The starting design is an antibody Fv, with a heavy chain (HC) and a light chain (LC), set against the antibiotic biosynthesis monooxygenase of Labrenzia sp. OB1.

Target: MPSSLFIFAEIKPKPEHFKDAQKAIIGILDQTRAESGCRSFKLFEAPDQDTLYLFEEWQDQDALDQHHAQPYTSAVFKAYEGWLAQPPHILPLHGVK

Starting design: VH: QVQLQQSGPELVRPGASVKMSCKASGYNFTFTAMHWVKQRPGQALEWIGMIIPINDETTLNQKFRGKATLNVDKSSNTAYMQLSSLTSEDSAVYYCARGLTTLKYWGQGTTLTVSS VL: DIQMTQSPASLSASVGETVTITCRASENIDDELTWYQQKQGKSPQLLVYNADKLAEGVPSRFSGSGSGTQFSLKINSLQPEDFGGYFCQHYYDYPWTFGGGTKLEVK

Predicted starting complex, target first:
């Protein structure tokens, strides 16, 4: 019944940096999932290994803000500046019952 | 530590356009939405729309289509709103605020006066 | 668009009293409702989110309740700093809309 903040992200790395981008998010999965406000944080790849997808569920906006403030999250954002073929597509979503 | 600093008051004539700014600091500007809200005395606040800086995606209240244009400059962490074809109905305080759902941090407001 | 109907528009009360402000949504918004306080000439300040969750730093004399279409903000034992404006806002669907506001004045 309590609402969550859902985020879907589509990440398209340059081909030569796909594994780098994937590894960077894998490297923060345990820390991210351990954050008290993180309800779900799942990484997926497209079958052709050209796109990464994140599905995130956060308790609320404060929880997401805290995640974005973590040094490990900031390090991923910084690394991605050189690795992405295009800007990420970020969708905030509502849950449907 | 999160701060949203808005540009100063504007006095403009009907028919003109105005561009106001909202400079953000203390958070990652690119990954959260910036919203704009209109406040006139005696009326409910009105949500104008939002922009997500990382990809420039904009969602506008249909009431403000053709009136408001939202932009960002990621290099300066600044959001902009332009209001066109100004009338006295556009006289208001305009706020920027950040968040994907809850608007915890607001700018101090920019007062716009449209006067003949 | 989802309409938010807030009542009362104006309320007079004394320090120490308990007051309740209500918002009604024209359609179901689950618990996706915020309450803000706004002092004269100042920016809005978040009080409550998700209908009943108190924002950080907000005194416990404030509480929110409700779900679906009916919501309330309660202020127990009013303090001098509590006088000012209050309004609700839903974030369930676009466009986001606000209640008409309540002016809480000292009696």
């Amino acid at each position: 019944m309590p609402s969550s903040l859902f985020i879907f992200a589509e990440i398209k790395p340059k081909p030569e940096h796909f594994k780098d981008a994937q590894k960077a998010i894998i490297g923060i999965l345990d820390q991210t999932r351990a954050e008290s406000g993180c309800r779900s944080f799942k990484l997926f790849e497209a079958p052709d290994q050209d796109t990464l997808y994140l599905f995130e569920e956060w308790q609320d906006q404060d929880a997401l803000d805290q995640h974005h403030a973590q040094p490990y999250t900031s390090a991923v954002f910084k690394a991605y500046e050189g690795w992405l073929a295009q800007p990420p597509h970020i969708l905030p979503l509502h849950g449907v019952k | 530590q999160v701060q949203l600093q808005q540009s100063g008051p504007e006095l403009v004539r009907p028919g003109a356009s105005v561009k106001m700014s909202c400079k953000a600091s203390g958070y990652n500007f690119t990954f959260t939405a910036m919203h704009w809200v209109k406040q006139r005395p005696g009326q409910a606040l009105e949500w104008i729309g939002m922009i997500i800086p990382i990809n420039d995606e904009t969602t506008l209240n249909q009431k403000f289509r053709g009136k408001a244009t939202l932009n960002v400059d990621k290099s300066s962490n600044t959001a902009y709103m332009q209001l066109s074809s100004l009338t006295s109905e556009d006289s208001a305080v305009y706020y920027c605020a950040r968040g994907l759902t809850t608007l915890k941090y607001w700018g101090q407001g920019t007062t716009l006066t449209v006067s003949s | 668009d989802i309409q938010m109907t807030q009542s009362p528009a104006s309320l007079s009360a004394s320090v120490g009293e308990t007051v309740t402000i209500t918002c009604r949504a024209s359609e179901n918004i689950d618990d996706e409702l915020t309450w803000y306080q706004q002092k004269q000439g100042k920016s809005p300040q978040l009080l409550v989110y998700n209908a009943d969750k108190l924002a950080e730093g907000v005194p416990s004399r404030f509480s929110g309740s409700g779900s679906g279409t009916q919501f309330s903000l309660k202020i127990n034992s009013l303090q001098p700093e509590d006088f000012g404006g209050y309004f609700c806002q839903h974030y369930y669907d676009y466009p986001w809309t606000f209640g008409g506001g309540t002016k809480l004045e000292v009696k």

Numbering runs sequentially along each chain, and residues without HC or LC belong to the target. All structures and binding effects here are computed, and none has been tested experimentally.

HC R98 and HC K104 form salt bridges with helix residues D65 and D62, while the backbones of HC L100 and HC T101 hydrogen-bond to Q61. HC F31 rests against H68 and F77, and HC I54 and HC N55 meet P88. The light chain hydrogen-bonds to S3, D60 and H94. This design is the first reference, and each improvement takes over that role.

## LC 50 and 93

Is LC N50→S/D93→N favourable for binding? It looks neutral in the prediction, so the reference stays. LC N50 only grazes S3 and Q59, and LC D93 grazes H94. Neither replacement makes a lasting contact, so little appears to be at stake.

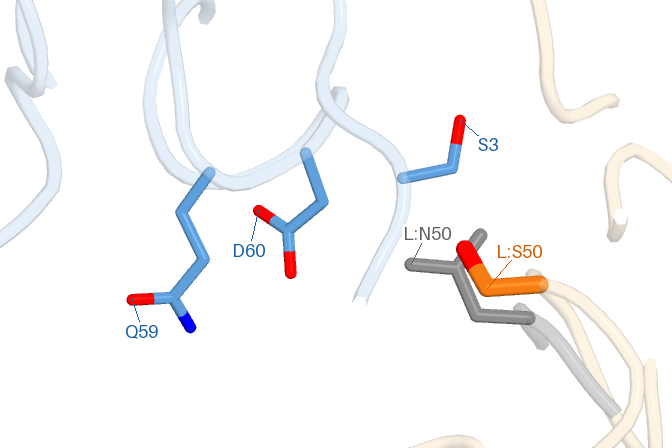
LC N50→S beside S3, Q59 and D60, with the old side chain gray, the new one orange and target residues blue. Dashes in these pictures mark polar contacts in a single prediction; only those that persist from model to model count as bonds in the text.

## HC 98

Does HC R98→N bind tighter, looser or the same? Looser, by prediction, and it is dropped. The CDR-H3 arginine pairs with D65, whereas the asparagine design has no reliable pose. A short, neutral side chain presumably cannot replace that salt bridge.

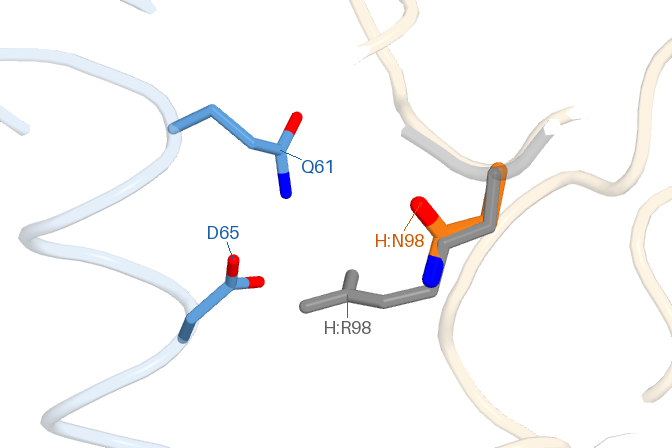
HC R98→N near Q61 and D65.

## LC 30

Should LC D30→T be avoided? No, it boosts predicted binding and becomes the reference. This CDR-L1 position merely trades a faint contact with K97 for one with S3. Elsewhere, HC T101 gains contact with L5, LC N50 hydrogen-bonds to the S3 backbone, and LC E32 gives up its H94 bond to lie against S3. The benefit may come from this resettling.

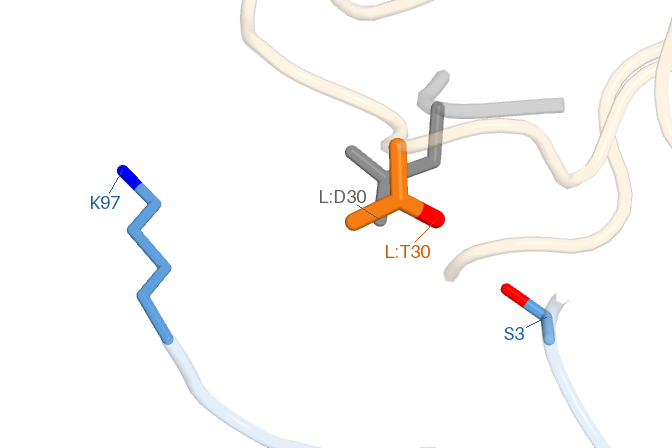
LC D30→T with S3 and K97.

## HC 99

How does HC G99→D affect binding? It is predicted to be strongly unfavourable and is discarded. The CDR-H3 glycine just brushes Q61, and with aspartate the complex cannot be placed with confidence. A side chain may crowd the loop, or its charge may be unwelcome near D62 and D65.

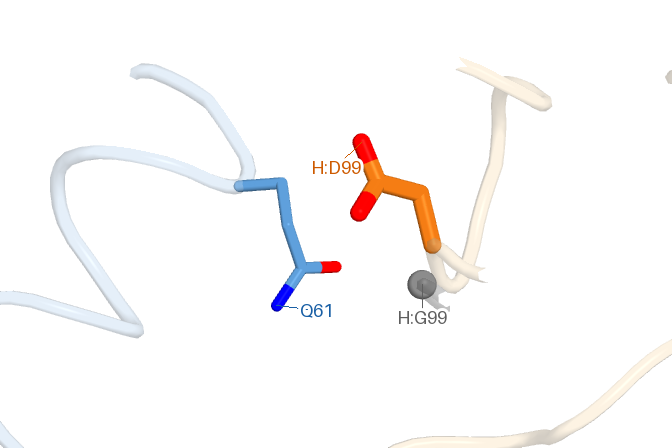
HC G99→D beside Q61.

## HC 100

What is the verdict on HC L100→Q? Much looser in the model, so leucine stays. It lies against P92 and bonds to Q61 through its backbone, while glutamine leaves the pose uncertain. A polar amide probably suits this hydrophobic surface poorly.

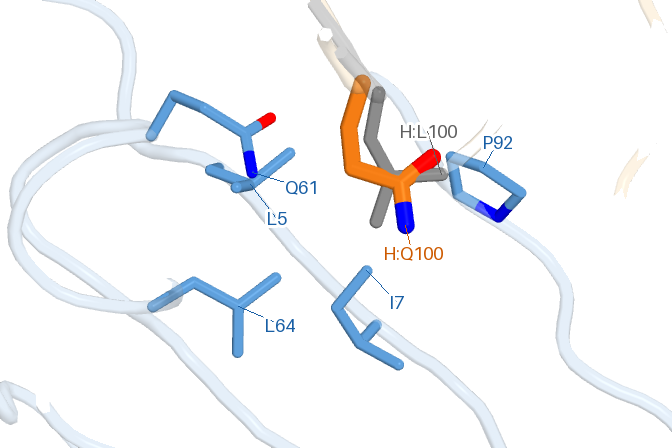
HC L100→Q among L5, I7, Q61, L64 and P92.

## HC 54

Is HC I54→V one to avoid? Not necessarily: predicted binding is about the same, and the reference stands. Both side chains touch P88 from CDR-H2, and HC L100 picks up I7. The smaller hydrophobic residue seems to do the same job.

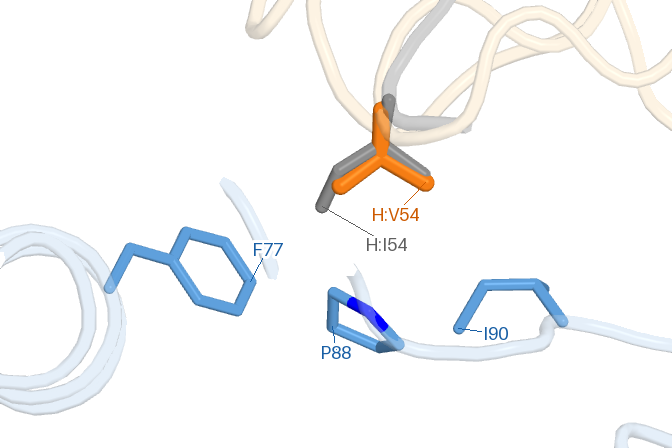
HC I54→V near F77, P88 and I90.

## HC 98 again

Is HC R98→E favourable or unfavourable? Very unfavourable in the prediction, and arginine remains. No dependable pose emerges. Glutamate would put a negative charge where the salt bridge to D65 forms, likely turning attraction into repulsion.

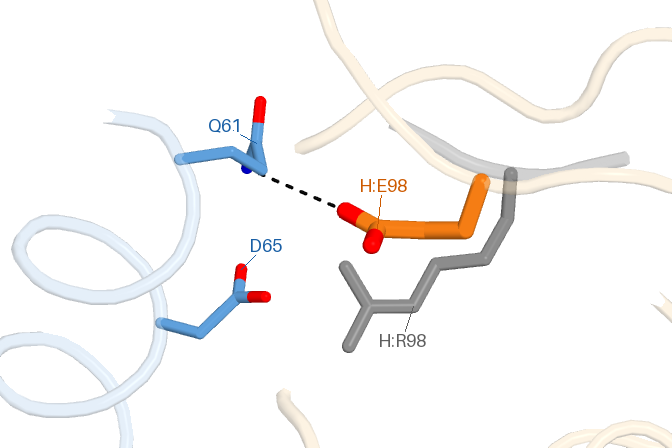
HC R98→E near Q61 and D65.

## HC 100 and LC 32

Tighter or looser with HC L100→Y/LC E32→Y? Tighter, as modelled, and both join the reference. HC Y100 keeps the backbone bond to Q61 and the P92 contact, and also covers I7, L64 and I90. LC Y32 retains S3, adds H94 and hydrogen-bonds to the G95 backbone. Both rings plausibly help by covering more surface, but their shares cannot be separated.

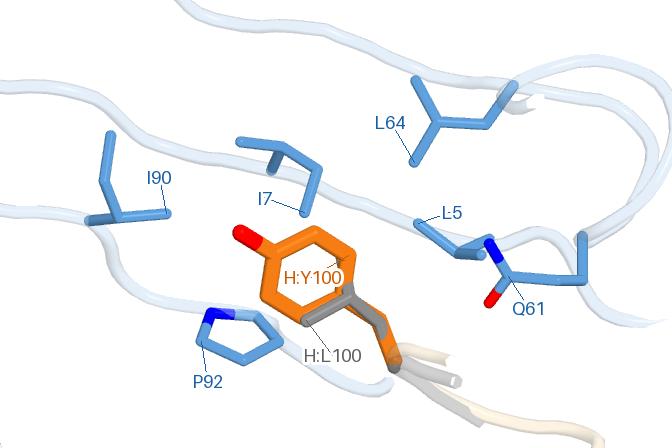
HC L100→Y among L5, I7, Q61, L64, I90 and P92.

## HC 55

Should HC N55→M be avoided? Yes, predicted binding drops, and asparagine stays. Methionine exchanges a hydrogen bond to the P88 backbone for contact with H89 and I90. HC E57 also loses its bond to H89, and HC F31 shifts from H68 to I90. The added packing, here and elsewhere, apparently does not repay the lost bonds.

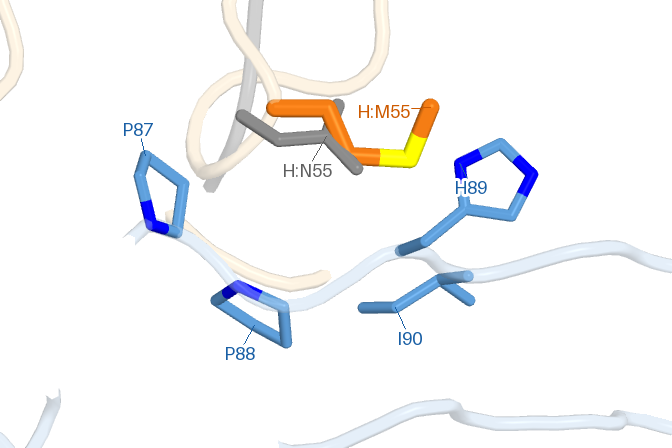
HC N55→M beside P87, P88, H89 and I90.

## HC 101 and 102

Does HC T101→I/T102→S favour binding? No, it is computed to be unfavourable, and neither is kept. HC I101 still meets L5 but lacks the backbone bond to Q61, which HC 102 skims as either threonine or serine. HC Y100 moves from I90 to L5. CDR-H3 may sit less well, though either change could be responsible.

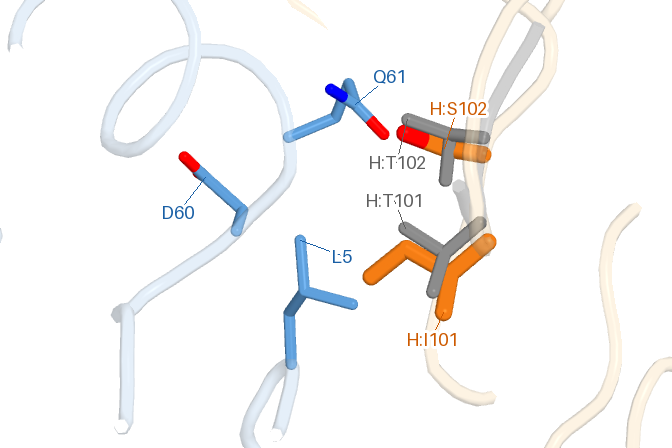
HC T101→I/T102→S near L5, D60 and Q61.

## HC 54 and LC 92

Where does HC I54→D/LC Y92→P leave binding? Far looser by prediction, so both are dropped. In the reference, HC I54 contacts F77 and P88, and the LC Y92 backbone bonds to H94. The new design has no trustworthy pose. Aspartate brings charge to a nonpolar patch and proline could distort CDR-L3, so either might be at fault.

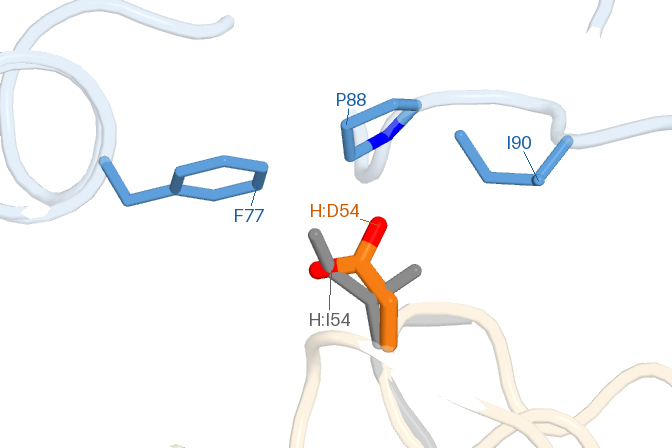
HC I54→D near F77, P88 and I90, with the variant laid onto the earlier design's pose.

## LC 92

Is there reason to avoid LC Y92→E? No, expected binding improves, making this the reference. The backbone bond to H94 survives, so it does not need tyrosine. LC K53 gains contact with P2, while LC Y32 loses its bond to G95. These contacts do not clearly explain the gain.

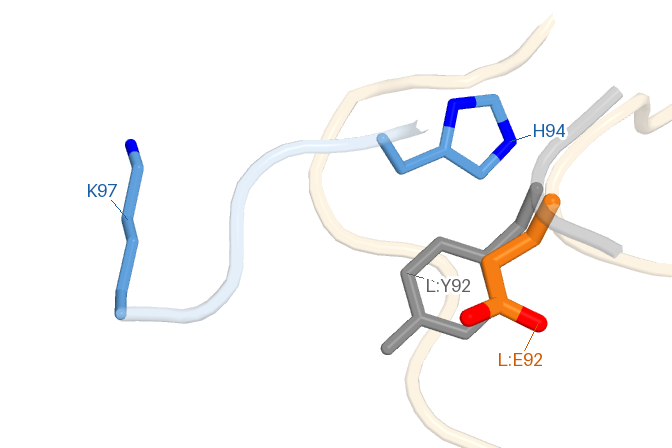
LC Y92→E with H94 and K97.

## HC 102

Is HC T102→N favourable? It is predicted to be unfavourable, and threonine stays. Both residues hardly reach Q61, but HC T101 loses its bond to Q61, HC Y100 loses I90, and HC F31 loses H68. Threonine's branched side chain may help hold the loop in shape.

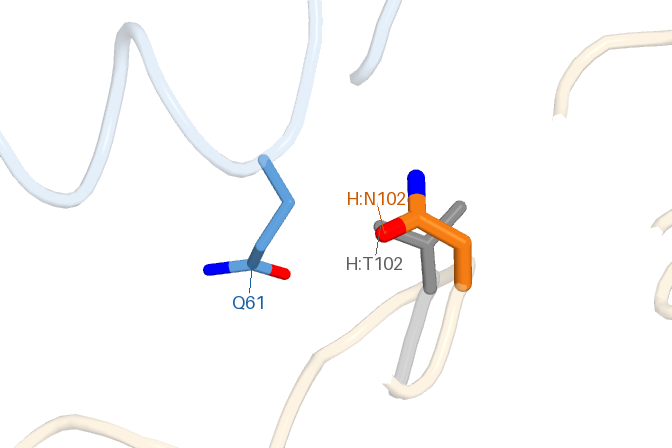
HC T102→N beside Q61.

## HC 102 and LC 31

What is the verdict on HC T102→S/LC D31→N? Much looser in the prediction, and neither carries forward. LC D31 hydrogen-bonds to both the side chain and backbone of S3, but asparagine keeps only the side-chain bond. HC S102 still skims Q61, while HC T101 loses L5 and LC K53 loses P2. The missing backbone bond may matter, but the serine could also contribute.

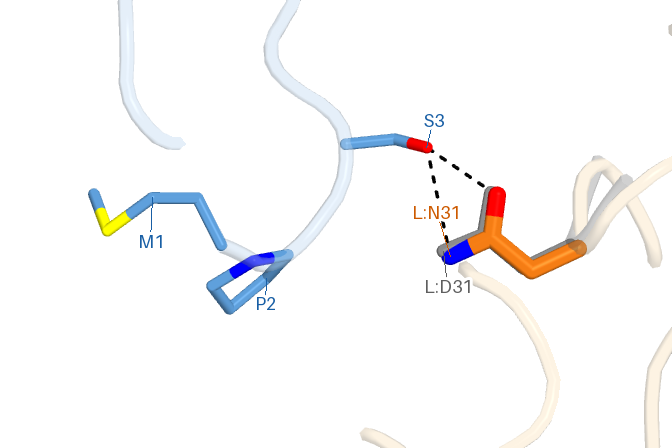
LC D31→N beside M1, P2 and S3.

## HC 28, HC 56 and LC 93

Should HC N28→P/D56→G/LC D93→S be avoided? No, modelled binding rises, and all three enter the reference. None of the old residues has a persistent target contact, and among the new ones only HC P28 brushes H68. HC I52 now meets I90. Altered loop shape or reduced negative charge might help, but the contacts single out no change.

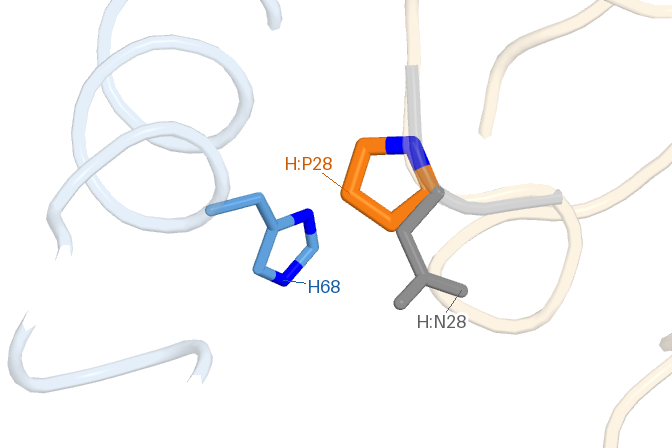
HC N28→P near H68.

## LC 30 again

Does LC T30→N help or hinder? Neither, as it is predicted to be neutral, so threonine remains. A glancing contact with S3 gives way to one with K97. Either small, uncharged polar residue seems acceptable at this edge.

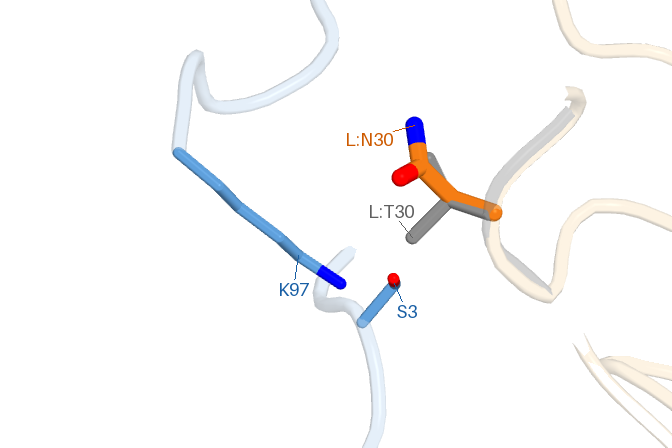
LC T30→N with S3 and K97.

## What does this target want?

The best design overall carries HC N28→P/D56→G/L100→Y and LC D30→T/E32→Y/Y92→E/D93→S. It is predicted to bind far better than the start, with a confidently modelled interface.

Final design: VH: QVQLQQSGPELVRPGASVKMSCKASGYPFTFTAMHWVKQRPGQALEWIGMIIPINGETTLNQKFRGKATLNVDKSSNTAYMQLSSLTSEDSAVYYCARGYTTLKYWGQGTTLTVSS VL: DIQMTQSPASLSASVGETVTITCRASENITDYLTWYQQKQGKSPQLLVYNADKLAEGVPSRFSGSGSGTQFSLKINSLQPEDFGGYFCQHYESYPWTFGGGTKLEVK

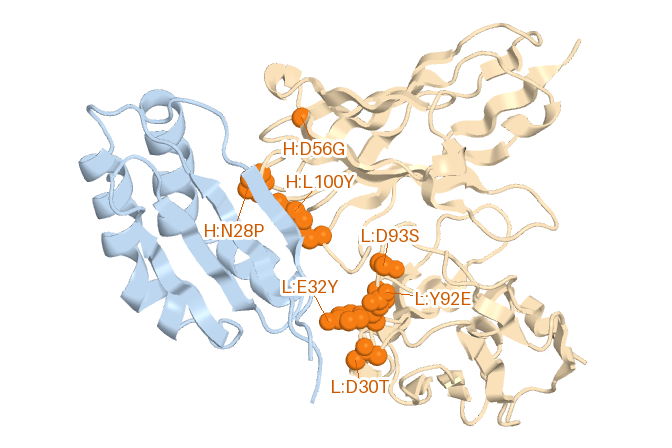
The final complex, with the target pale blue, the binder pale orange and side chains that differ from the start as orange spheres.

The predictions favour positive charge facing the acidic helix: HC R98 at D65, accompanied by the unvaried HC K104 at D62. They favour a large hydrophobic side chain at HC 100, where tyrosine covers I7, L64, I90 and P92, with glycine before it and two threonines after it to support the backbone bonds to Q61. Near P88, isoleucine or valine suits HC 54, and asparagine at HC 55 supplies a hydrogen bond.

On the light chain, the favoured design has LC D31 bonding twice to S3, LC Y32 against S3 and H94, and the LC E92 backbone bonded to H94. Threonine or asparagine suits LC 30.

The predictions argue against removing or reversing the charge at HC 98, and against aspartate at HC 99, glutamine at HC 100, methionine at HC 55 and asparagine at HC 102. HC I54→D, HC T101→I, HC T102→S, LC D31→N and LC Y92→P also warrant caution, though each fares badly only as part of a pair and is never tried alone.